Scientist: The starting design is a nanobody against a ricin B lectin domain-containing protein from Herbiconiux, or possibly one domain of it.

The target sequence is MSQLTSLDRLPWRHGDRTHYEHGGQRYFLAASNGTTWVLGDGDTGRTLAILRVDENQGTQHWTLRGPAHDLSGESWLLLLAAV

The nanobody starts as QVQLVESGGGLVQAGGSLRLSCAVSGRTSSVKVTGWFRQAPGKEREFVAGIRRLGGATYVADSAKGRFTISRDNAKNSVYLQMDSLKPEDTALYYCAASLSNGVSDPPEPGDFDYWGQGTQVTVSS

Predicted complex (target, then binder):
């Protein structure tokens, strides 16, 4: 199982999942489209949050939003690390 | 306006490796997807691998999965195709292509791409 810090990319193809561990918890990321990903509980399959990106003047703005999460920043990896 | 210039093609024996480069210039921030296509004589152009600007997501065609890797160097505005374990059936003219849209087909198709390079020849001998 890959650690979060070893991820260098998000999944592209609908149906592909990237699985990882962070803080003793298992997660997956699944592409919804080119700017939206589902963050899920790796053990139960439950959706935890939606990761989104928008780009303005060459700067990426990421959000991670769900019932327990309302995060934003310029690094998707840092947002996932704060889960 | 986006310009694409491929390099790195050549002649290699089966089982060998090559690294293709695609230098992207012009309005590079407008490019949402960069991909590699190939065309063998008498065949249609086919998707090989792609990389998205947002999130760095990659997609490698089934015929190349496990053998080819696509990557990006944002500082050099370049996209690379590392080709390992080459087979004679990989012989083709390889094109770099850019899409200004995040909405490409699954798998990506030539019609999804707005700009194309001139191509670089890869020849794999047995």
């Amino acid at each position: 199982m890959s650690q979060l810090t070893s991820l260098d990319r998000l999944p592209w193809r609908h149906g592909d999942r990237t699985h990882y561990e962070h803080g003793g918890q298992r997660y997956f990321l699944a592409a919804s489209n080119g700017t939206t990903w589902v963050l899920g509980d790796g053990d139960t399959g439950r959706t935890l949050a939606i990761l989104r990106v928008d780009e303005n003047q060459g700067t990426q703005h990421w959000t991670l939003r769900g019932p327990a999460h309302d995060l934003s920043g310029e690094s998707w990896l840092l947002l996932l690390a704060a889960v | 306006q986006v310009q694409l210039v491929e390099s790195g093609g050549g002649l290699v024996q089966a089982g060998g490796s090559l690294r293709l480069s695609c230098a992207v210039s012009g309005r590079t921030s407008s490019v949402k997807v960069t991909g590699w296509f190939r065309q063998a004589p008498g065949k249609e152009r086919e998707f090989v691998a792609g990389i998205r600007r947002l999130g760095g997501a990659t997609y490698v065609a089934d015929s190349a999965k496990g053998r080819f890797t696509i990557s990006r160097d944002n500082a050099k505005n370049s996209v690379y195709l590392q080709m390992d374990s080459l087979k004679p059936e990989d012989t083709a003219l390889y094109y770099c292509a850019a899409s200004l849209s995040n909405g490409v087909s699954d798998p990506p198709e030539p019609g999804d791409f707005d700009y194309w390079g001139q191509g670089t020849q890869v020849t794999v001998s047995s």

Numbering runs sequentially along each chain, with no antibody scheme. How does the binder sit?

Colleague: Every structure and outcome here is computed rather than measured. The binder's Val33, Arg52, Ala57, Tyr59 and Val104 gather around the target's Trp12. Next door, target Arg13 forms salt bridges with binder Asp62 and Asp106 and a hydrogen bond with Tyr59. In CDR2, Thr58 hydrogen-bonds to target Arg9, and Gly55 pairs backbones with target Leu10. Binder Lys32 and Arg53 form salt bridges with target Glu55, while Leu54 rests against target Val53, Glu55 and Gln60.

Scientist: Is predicted binding preserved, improved or reduced following Val33→Ala/Asp106→Tyr?

Colleague: Greatly reduced, and the variant cannot be placed reliably. Alanine shortens a CDR1 side chain that lay against target Trp12, and tyrosine removes the CDR3 charge that paired with target Arg13. Either loss could be responsible. The starting design remains the running best.

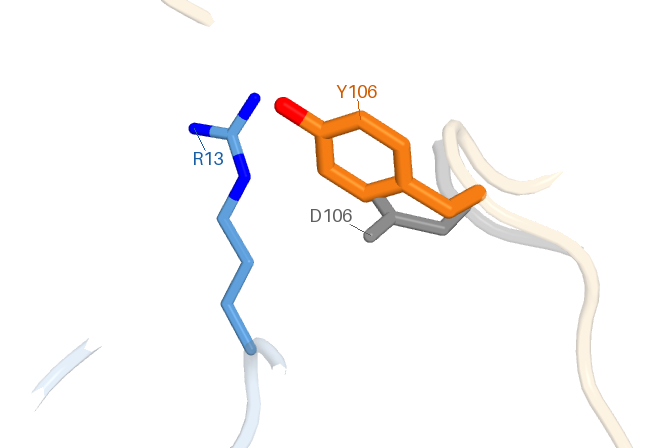
Asp106→Tyr laid onto the earlier pose beside target Arg13, with the old side chain gray, the new one orange and target residues blue. Dashes in these pictures mark polar contacts in a single prediction; the text counts only contacts that most of the models share.

Scientist: Is Ser29→Pro harmful or helpful?

Colleague: Neither, the prediction suggests. This CDR1 position only grazes target Glu55 with either side chain, so there is probably little to gain or lose. The edit is not kept.

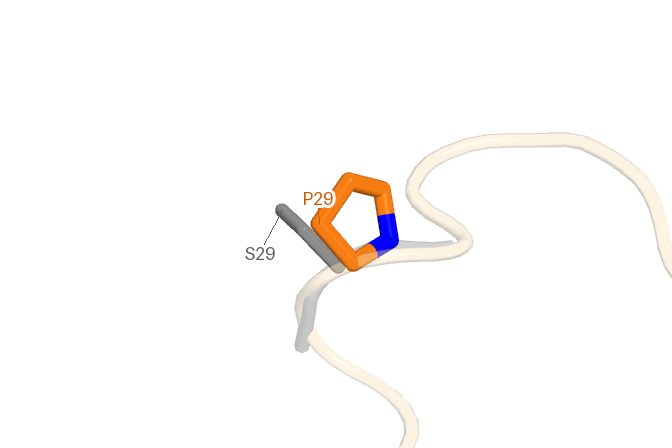
Ser29→Pro, with no target residue near enough to draw.

Scientist: Say whether Gly103→Asp hurts or helps predicted binding.

Colleague: It helps, and this variant becomes the running best. Neither residue makes a lasting contact with the target from this spot in CDR3, so the contacts don't explain the gain. Replacing a flexible glycine might steady the loop, but that is conjecture.

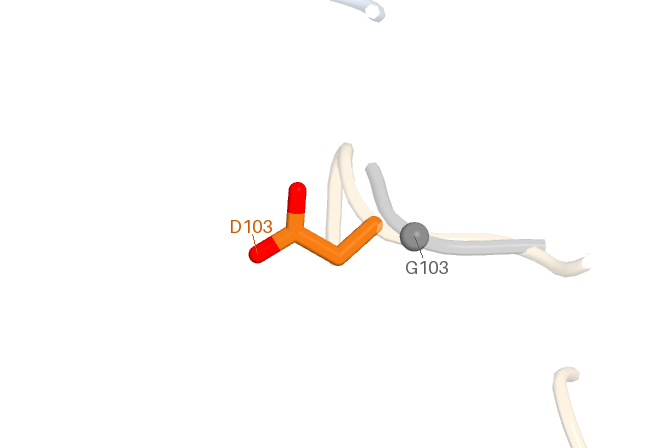
Gly103→Asp, with no target residue within drawing range.

Scientist: With Asp103 in place, what happens to binding following Leu100→Pro/Asn102→Asp?

Colleague: It is predicted to be preserved. Both CDR3 positions lack steady contact with the target before and after, which may be why a rigid ring and an extra charge are tolerated. The running best is unchanged.

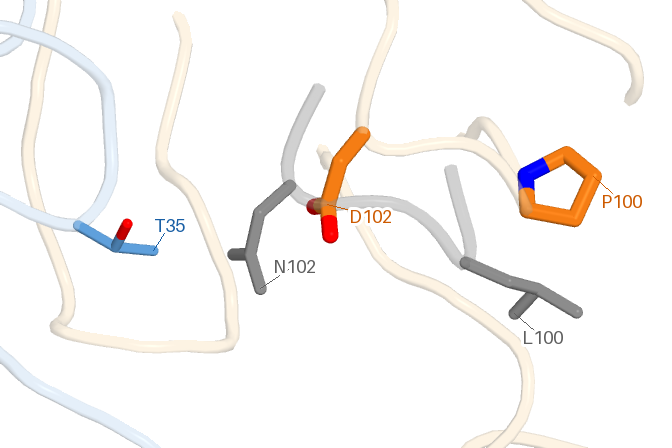
Leu100→Pro and Asn102→Asp, shown with target Thr35.

Scientist: Is Lys32→Arg/Tyr59→Trp harmful or helpful?

Colleague: Very harmful, by the prediction, with no trustworthy pose. Arginine retains the charge that Lys32 offered target Glu55, though in a different shape. Tryptophan puts a larger ring, without a hydroxyl, where Tyr59 fitted against target Trp12 and Arg13. The two effects can't be separated, and both edits are dropped.

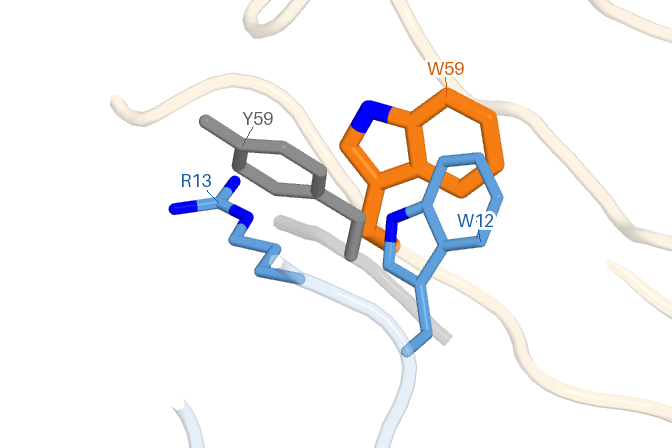
Tyr59→Trp with target Trp12 and Arg13.

Scientist: Does Asn102→Asp on its own hurt or help?

Colleague: Neither, as modelled. Position 102 still finds no steady partner. Elsewhere, binder Thr58 stops packing against target Arg9, at no evident net cost. The running best keeps Asn102.

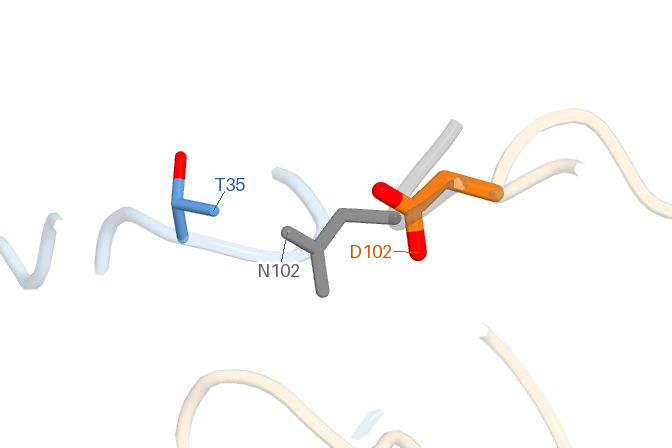
Asn102→Asp near target Thr35.

Scientist: Is binding preserved, improved or reduced following Ala57→Ile?

Colleague: Sharply reduced in the prediction, and the binder's placement becomes uncertain. Ala57 in CDR2 sets its single methyl group against target Trp12. Isoleucine is hydrophobic too, but its branched side chain probably needs more room than there is. Alanine stays.

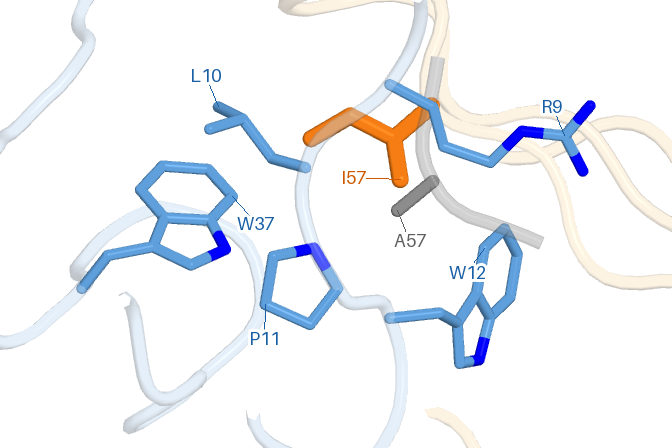
Ala57→Ile among target Arg9, Leu10, Pro11, Trp12 and Trp37.

Scientist: Would Leu54→Asn/Asn102→Asp be harmful or helpful?

Colleague: Very helpful, according to the prediction, and both edits enter the running best. In CDR2, Leu54 simply packed against target Val53, Glu55 and Gln60. Asn54 keeps the Val53 contact and hydrogen-bonds to target Gln60 and the backbone of Gly34. Asp102 now rests on target Gly34 and Thr35, and binder Arg53 gains a hydrogen bond to the backbone of target Gly58.

An amide can both donate and accept hydrogen bonds, which seems to suit this partly polar pocket better than leucine does. Since Asn102→Asp alone changed little, Asn54 is probably the main contributor, but it is never tested alone and the two may cooperate.

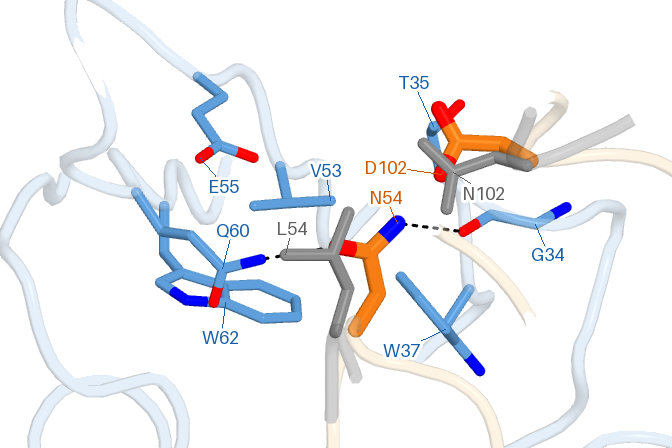
Leu54→Asn and Asn102→Asp with target Gly34, Thr35, Val53, Glu55 and Gln60 among their neighbours.

Scientist: Say whether Arg52→Trp hurts or helps from there.

Colleague: It hurts predicted binding badly, leaving no dependable pose. Arg52 in CDR2 lies against target Trp12. A long, flexible arginine can settle along an aromatic ring, whereas a stiff indole may not fit the same space. The edit is discarded.

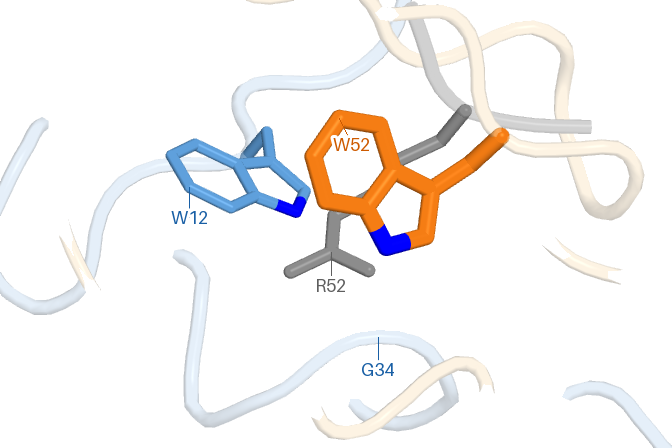
Arg52→Trp beside target Trp12 and Gly34.

Scientist: How does binding fare following Asn54→Asp/Gly55→Val?

Colleague: It is predicted to fall steeply, and no clear docking emerges. Aspartate lacks the donor group that Asn54 presumably offers the backbone of target Gly34, and it brings negative charge near target Glu55. Valine adds bulk where binder Gly55 pairs backbones with target Leu10. Either could upset CDR2, and neither is kept.

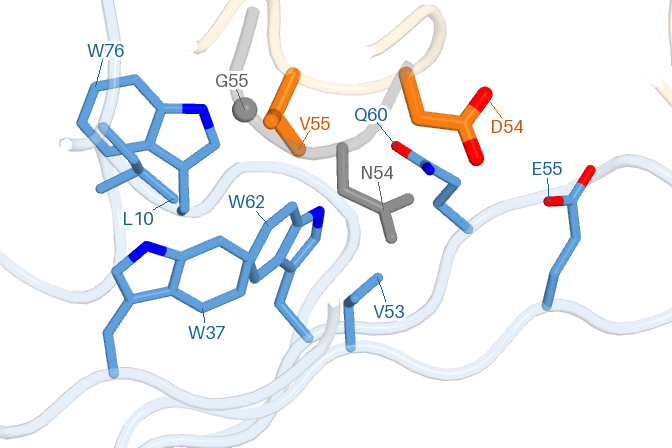
Asn54→Asp and Gly55→Val laid onto the earlier pose, with target residues including Leu10, Val53, Glu55 and Gln60.

Scientist: Is Asp106→Glu harmful or helpful?

Colleague: Neither, on the computed evidence, although the contacts change. The salt bridge to target Arg13 gives way to packing against it, and the longer Glu106 reaches the backbone of target His14 with a hydrogen bond. Binder Tyr59 also loses its hydrogen bond to Arg13. The gains and losses may cancel, and Asp106 stays.

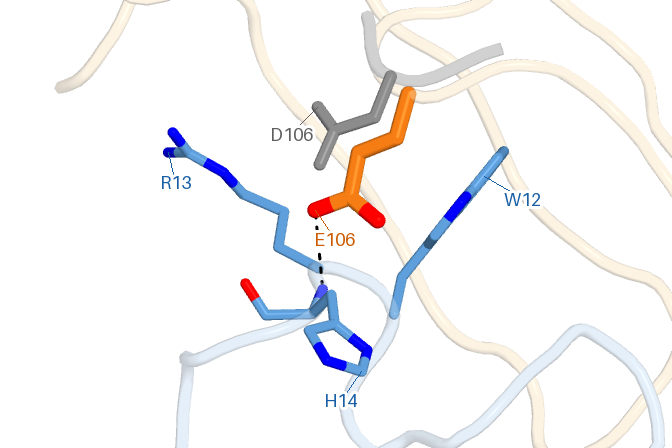
Asp106→Glu with target Trp12, Arg13 and His14.

Scientist: Does Tyr59→Phe hurt or help?

Colleague: It hurts a great deal in the prediction, and the pose is no longer reliable. Tyr59 packed against target Trp12 and Arg13 and hydrogen-bonded to the latter. Phenylalanine lacks only the hydroxyl, so that group appears important. Yet the Glu106 variant lost the same hydrogen bond without a net penalty, so that bond may not be the whole explanation. Tyrosine is retained.

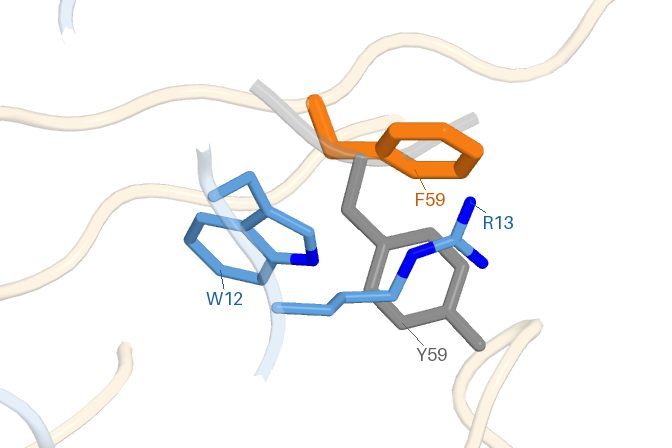
Tyr59→Phe next to target Trp12 and Arg13.

Scientist: Is predicted binding preserved, improved or reduced following Asn54→Phe/Tyr59→Trp?

Colleague: Much reduced, and the binder shifts position. Phe54 packs against target Thr35, Val53, Glu55 and Gln60 but makes neither of the asparagine's hydrogen bonds. Trp59 keeps target Trp12 and loses Arg13. Also gone are the binder's Lys32 salt bridge to Glu55, its Val33 contact with Trp12 and its Arg53 bond to Gly58.

In the new pose, binder Arg72 pairs with target Glu55, Asp102 bonds to the Gly34 backbone and Asp106 touches Trp12, but these apparently fail to compensate. The larger rings may displace the binder, though neither can be singled out. The running best stands.

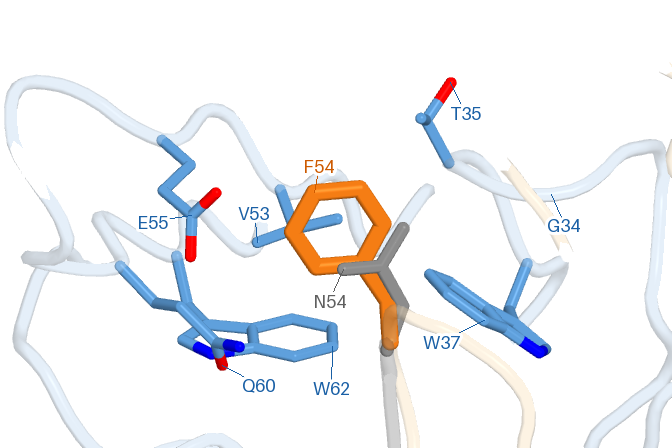
Asn54→Phe with surrounding target residues, including Gly34, Thr35, Val53, Glu55 and Gln60.

Scientist: Is Val104→Ser harmful or helpful?

Colleague: Strongly harmful, the model suggests, with no settled placement. In the running best, Val104 only brushes target Trp12, so direct contact hardly explains a loss this large. The valine may support CDR3 or shield the edge of the hydrophobic patch in a way a small polar serine cannot. Valine stays.

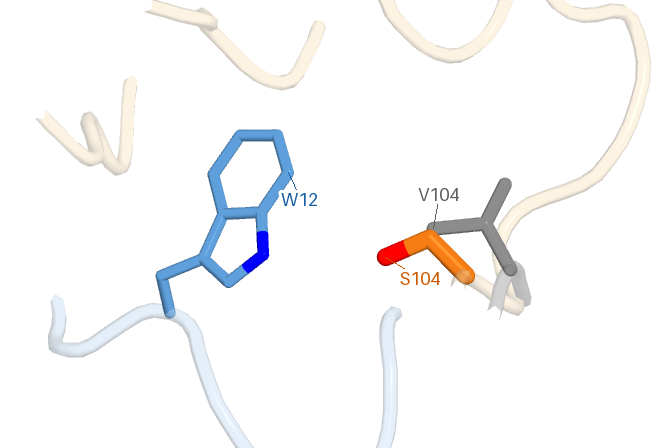
Val104→Ser near target Trp12.

Scientist: Say whether Arg53→Phe hurts or helps.

Colleague: It hurts severely as computed, and the complex becomes uncertain. Arg53 in CDR2 formed a salt bridge with target Glu55 and a hydrogen bond to the backbone of target Gly58. A phenyl ring can supply neither, which probably accounts for the drop. The edit is not carried forward.

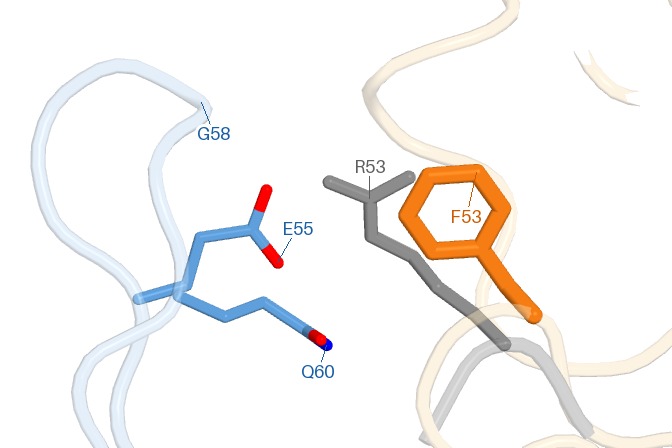
Arg53→Phe laid onto the earlier pose, with target Glu55, Gly58 and Gln60.

Scientist: What becomes of binding following Ile51→Leu/Gly56→Tyr?

Colleague: It is expected to be far weaker, and the variant finds no convincing pose. Both CDR2 residues made only glancing contact, Ile51 with target Trp12 and Gly56 with target Arg9. Lost contacts therefore explain little. Tyrosine might crowd the loop, or leucine might alter its internal packing. Both are set aside.

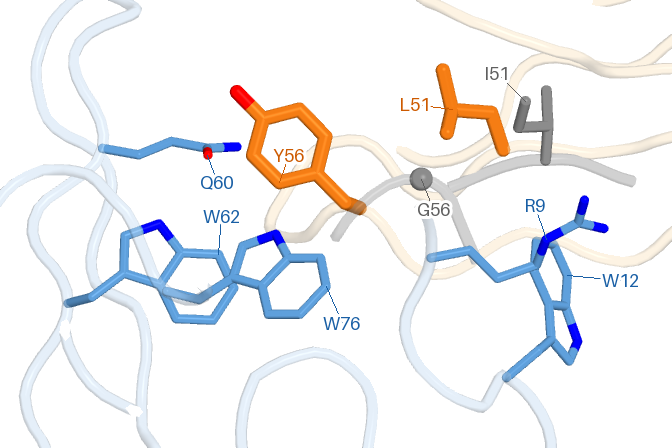
Ile51→Leu and Gly56→Tyr with target Arg9, Trp12, Gln60, Trp62 and Trp76.

Scientist: Is Gly55→Phe harmful or helpful?

Colleague: Very harmful in the prediction, with the binder's position left in doubt. Gly55 brings the CDR2 backbone close enough to hydrogen-bond with that of target Leu10. A bulky side chain likely obstructs that approach or distorts the turn, which would also fit the earlier variant containing Val55. Glycine is kept.

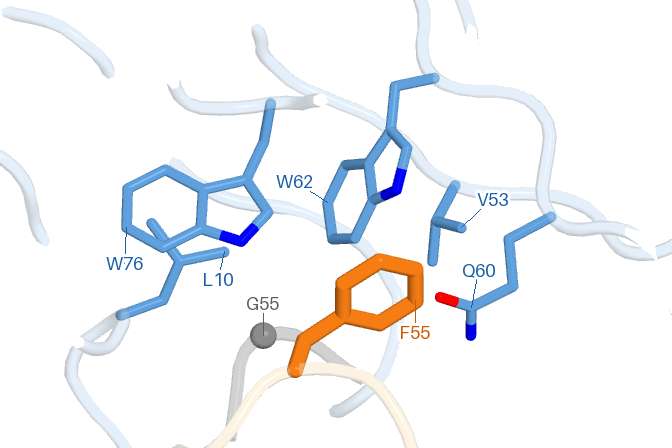
Gly55→Phe laid onto the earlier pose, with target Leu10, Val53, Gln60, Trp62 and Trp76.

Scientist: Which design comes out best overall?

Colleague: The one carrying Leu54→Asn/Asn102→Asp/Gly103→Asp. It is predicted to bind far better than the start, and its interface is modelled with confidence.

Its sequence is QVQLVESGGGLVQAGGSLRLSCAVSGRTSSVKVTGWFRQAPGKEREFVAGIRRNGGATYVADSAKGRFTISRDNAKNSVYLQMDSLKPEDTALYYCAASLSDDVSDPPEPGDFDYWGQGTQVTVSS

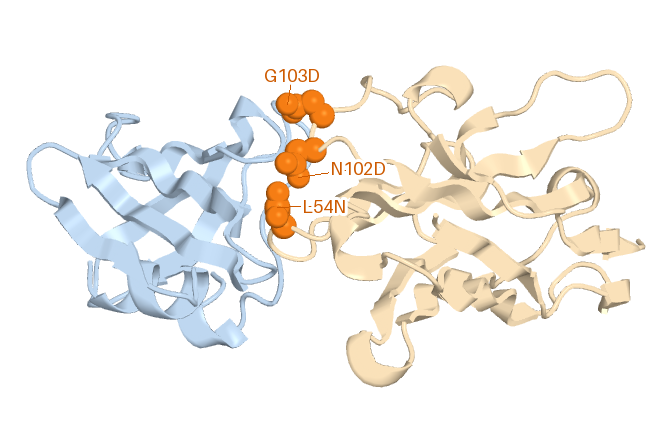
The whole final complex, with the target pale blue, the binder pale orange and the side chains that differ from the start as orange spheres.

Scientist: So what does this target want from a binder?

Colleague: The predictions favor a close fit around target Trp12, provided by binder Val33, Arg52, Tyr59 and a small Ala57, with Val104 nearby. Target Arg13 is best met by tyrosine at 59 and an acidic residue at 106, where aspartate and glutamate do about equally well. Target Glu55 takes positive partners, Lys32 and especially Arg53, which also reaches the Gly58 backbone.

At binder position 54, they favor a neutral amide that bonds to target Gly34 and Gln60, accompanied by Asp102 against Gly34 and Thr35. Gly55 and Thr58 hold the target's Leu10 and Arg9, and Asp103 helps for reasons the contacts don't reveal.

They argue against extra bulk at binder positions 52, 55 and 57, and against removing the charge at 53, the hydroxyl at 59 or the hydrophobic side chain at 104. Positions 29 and 100 look more forgiving, but light contact alone does not make a residue safe to change.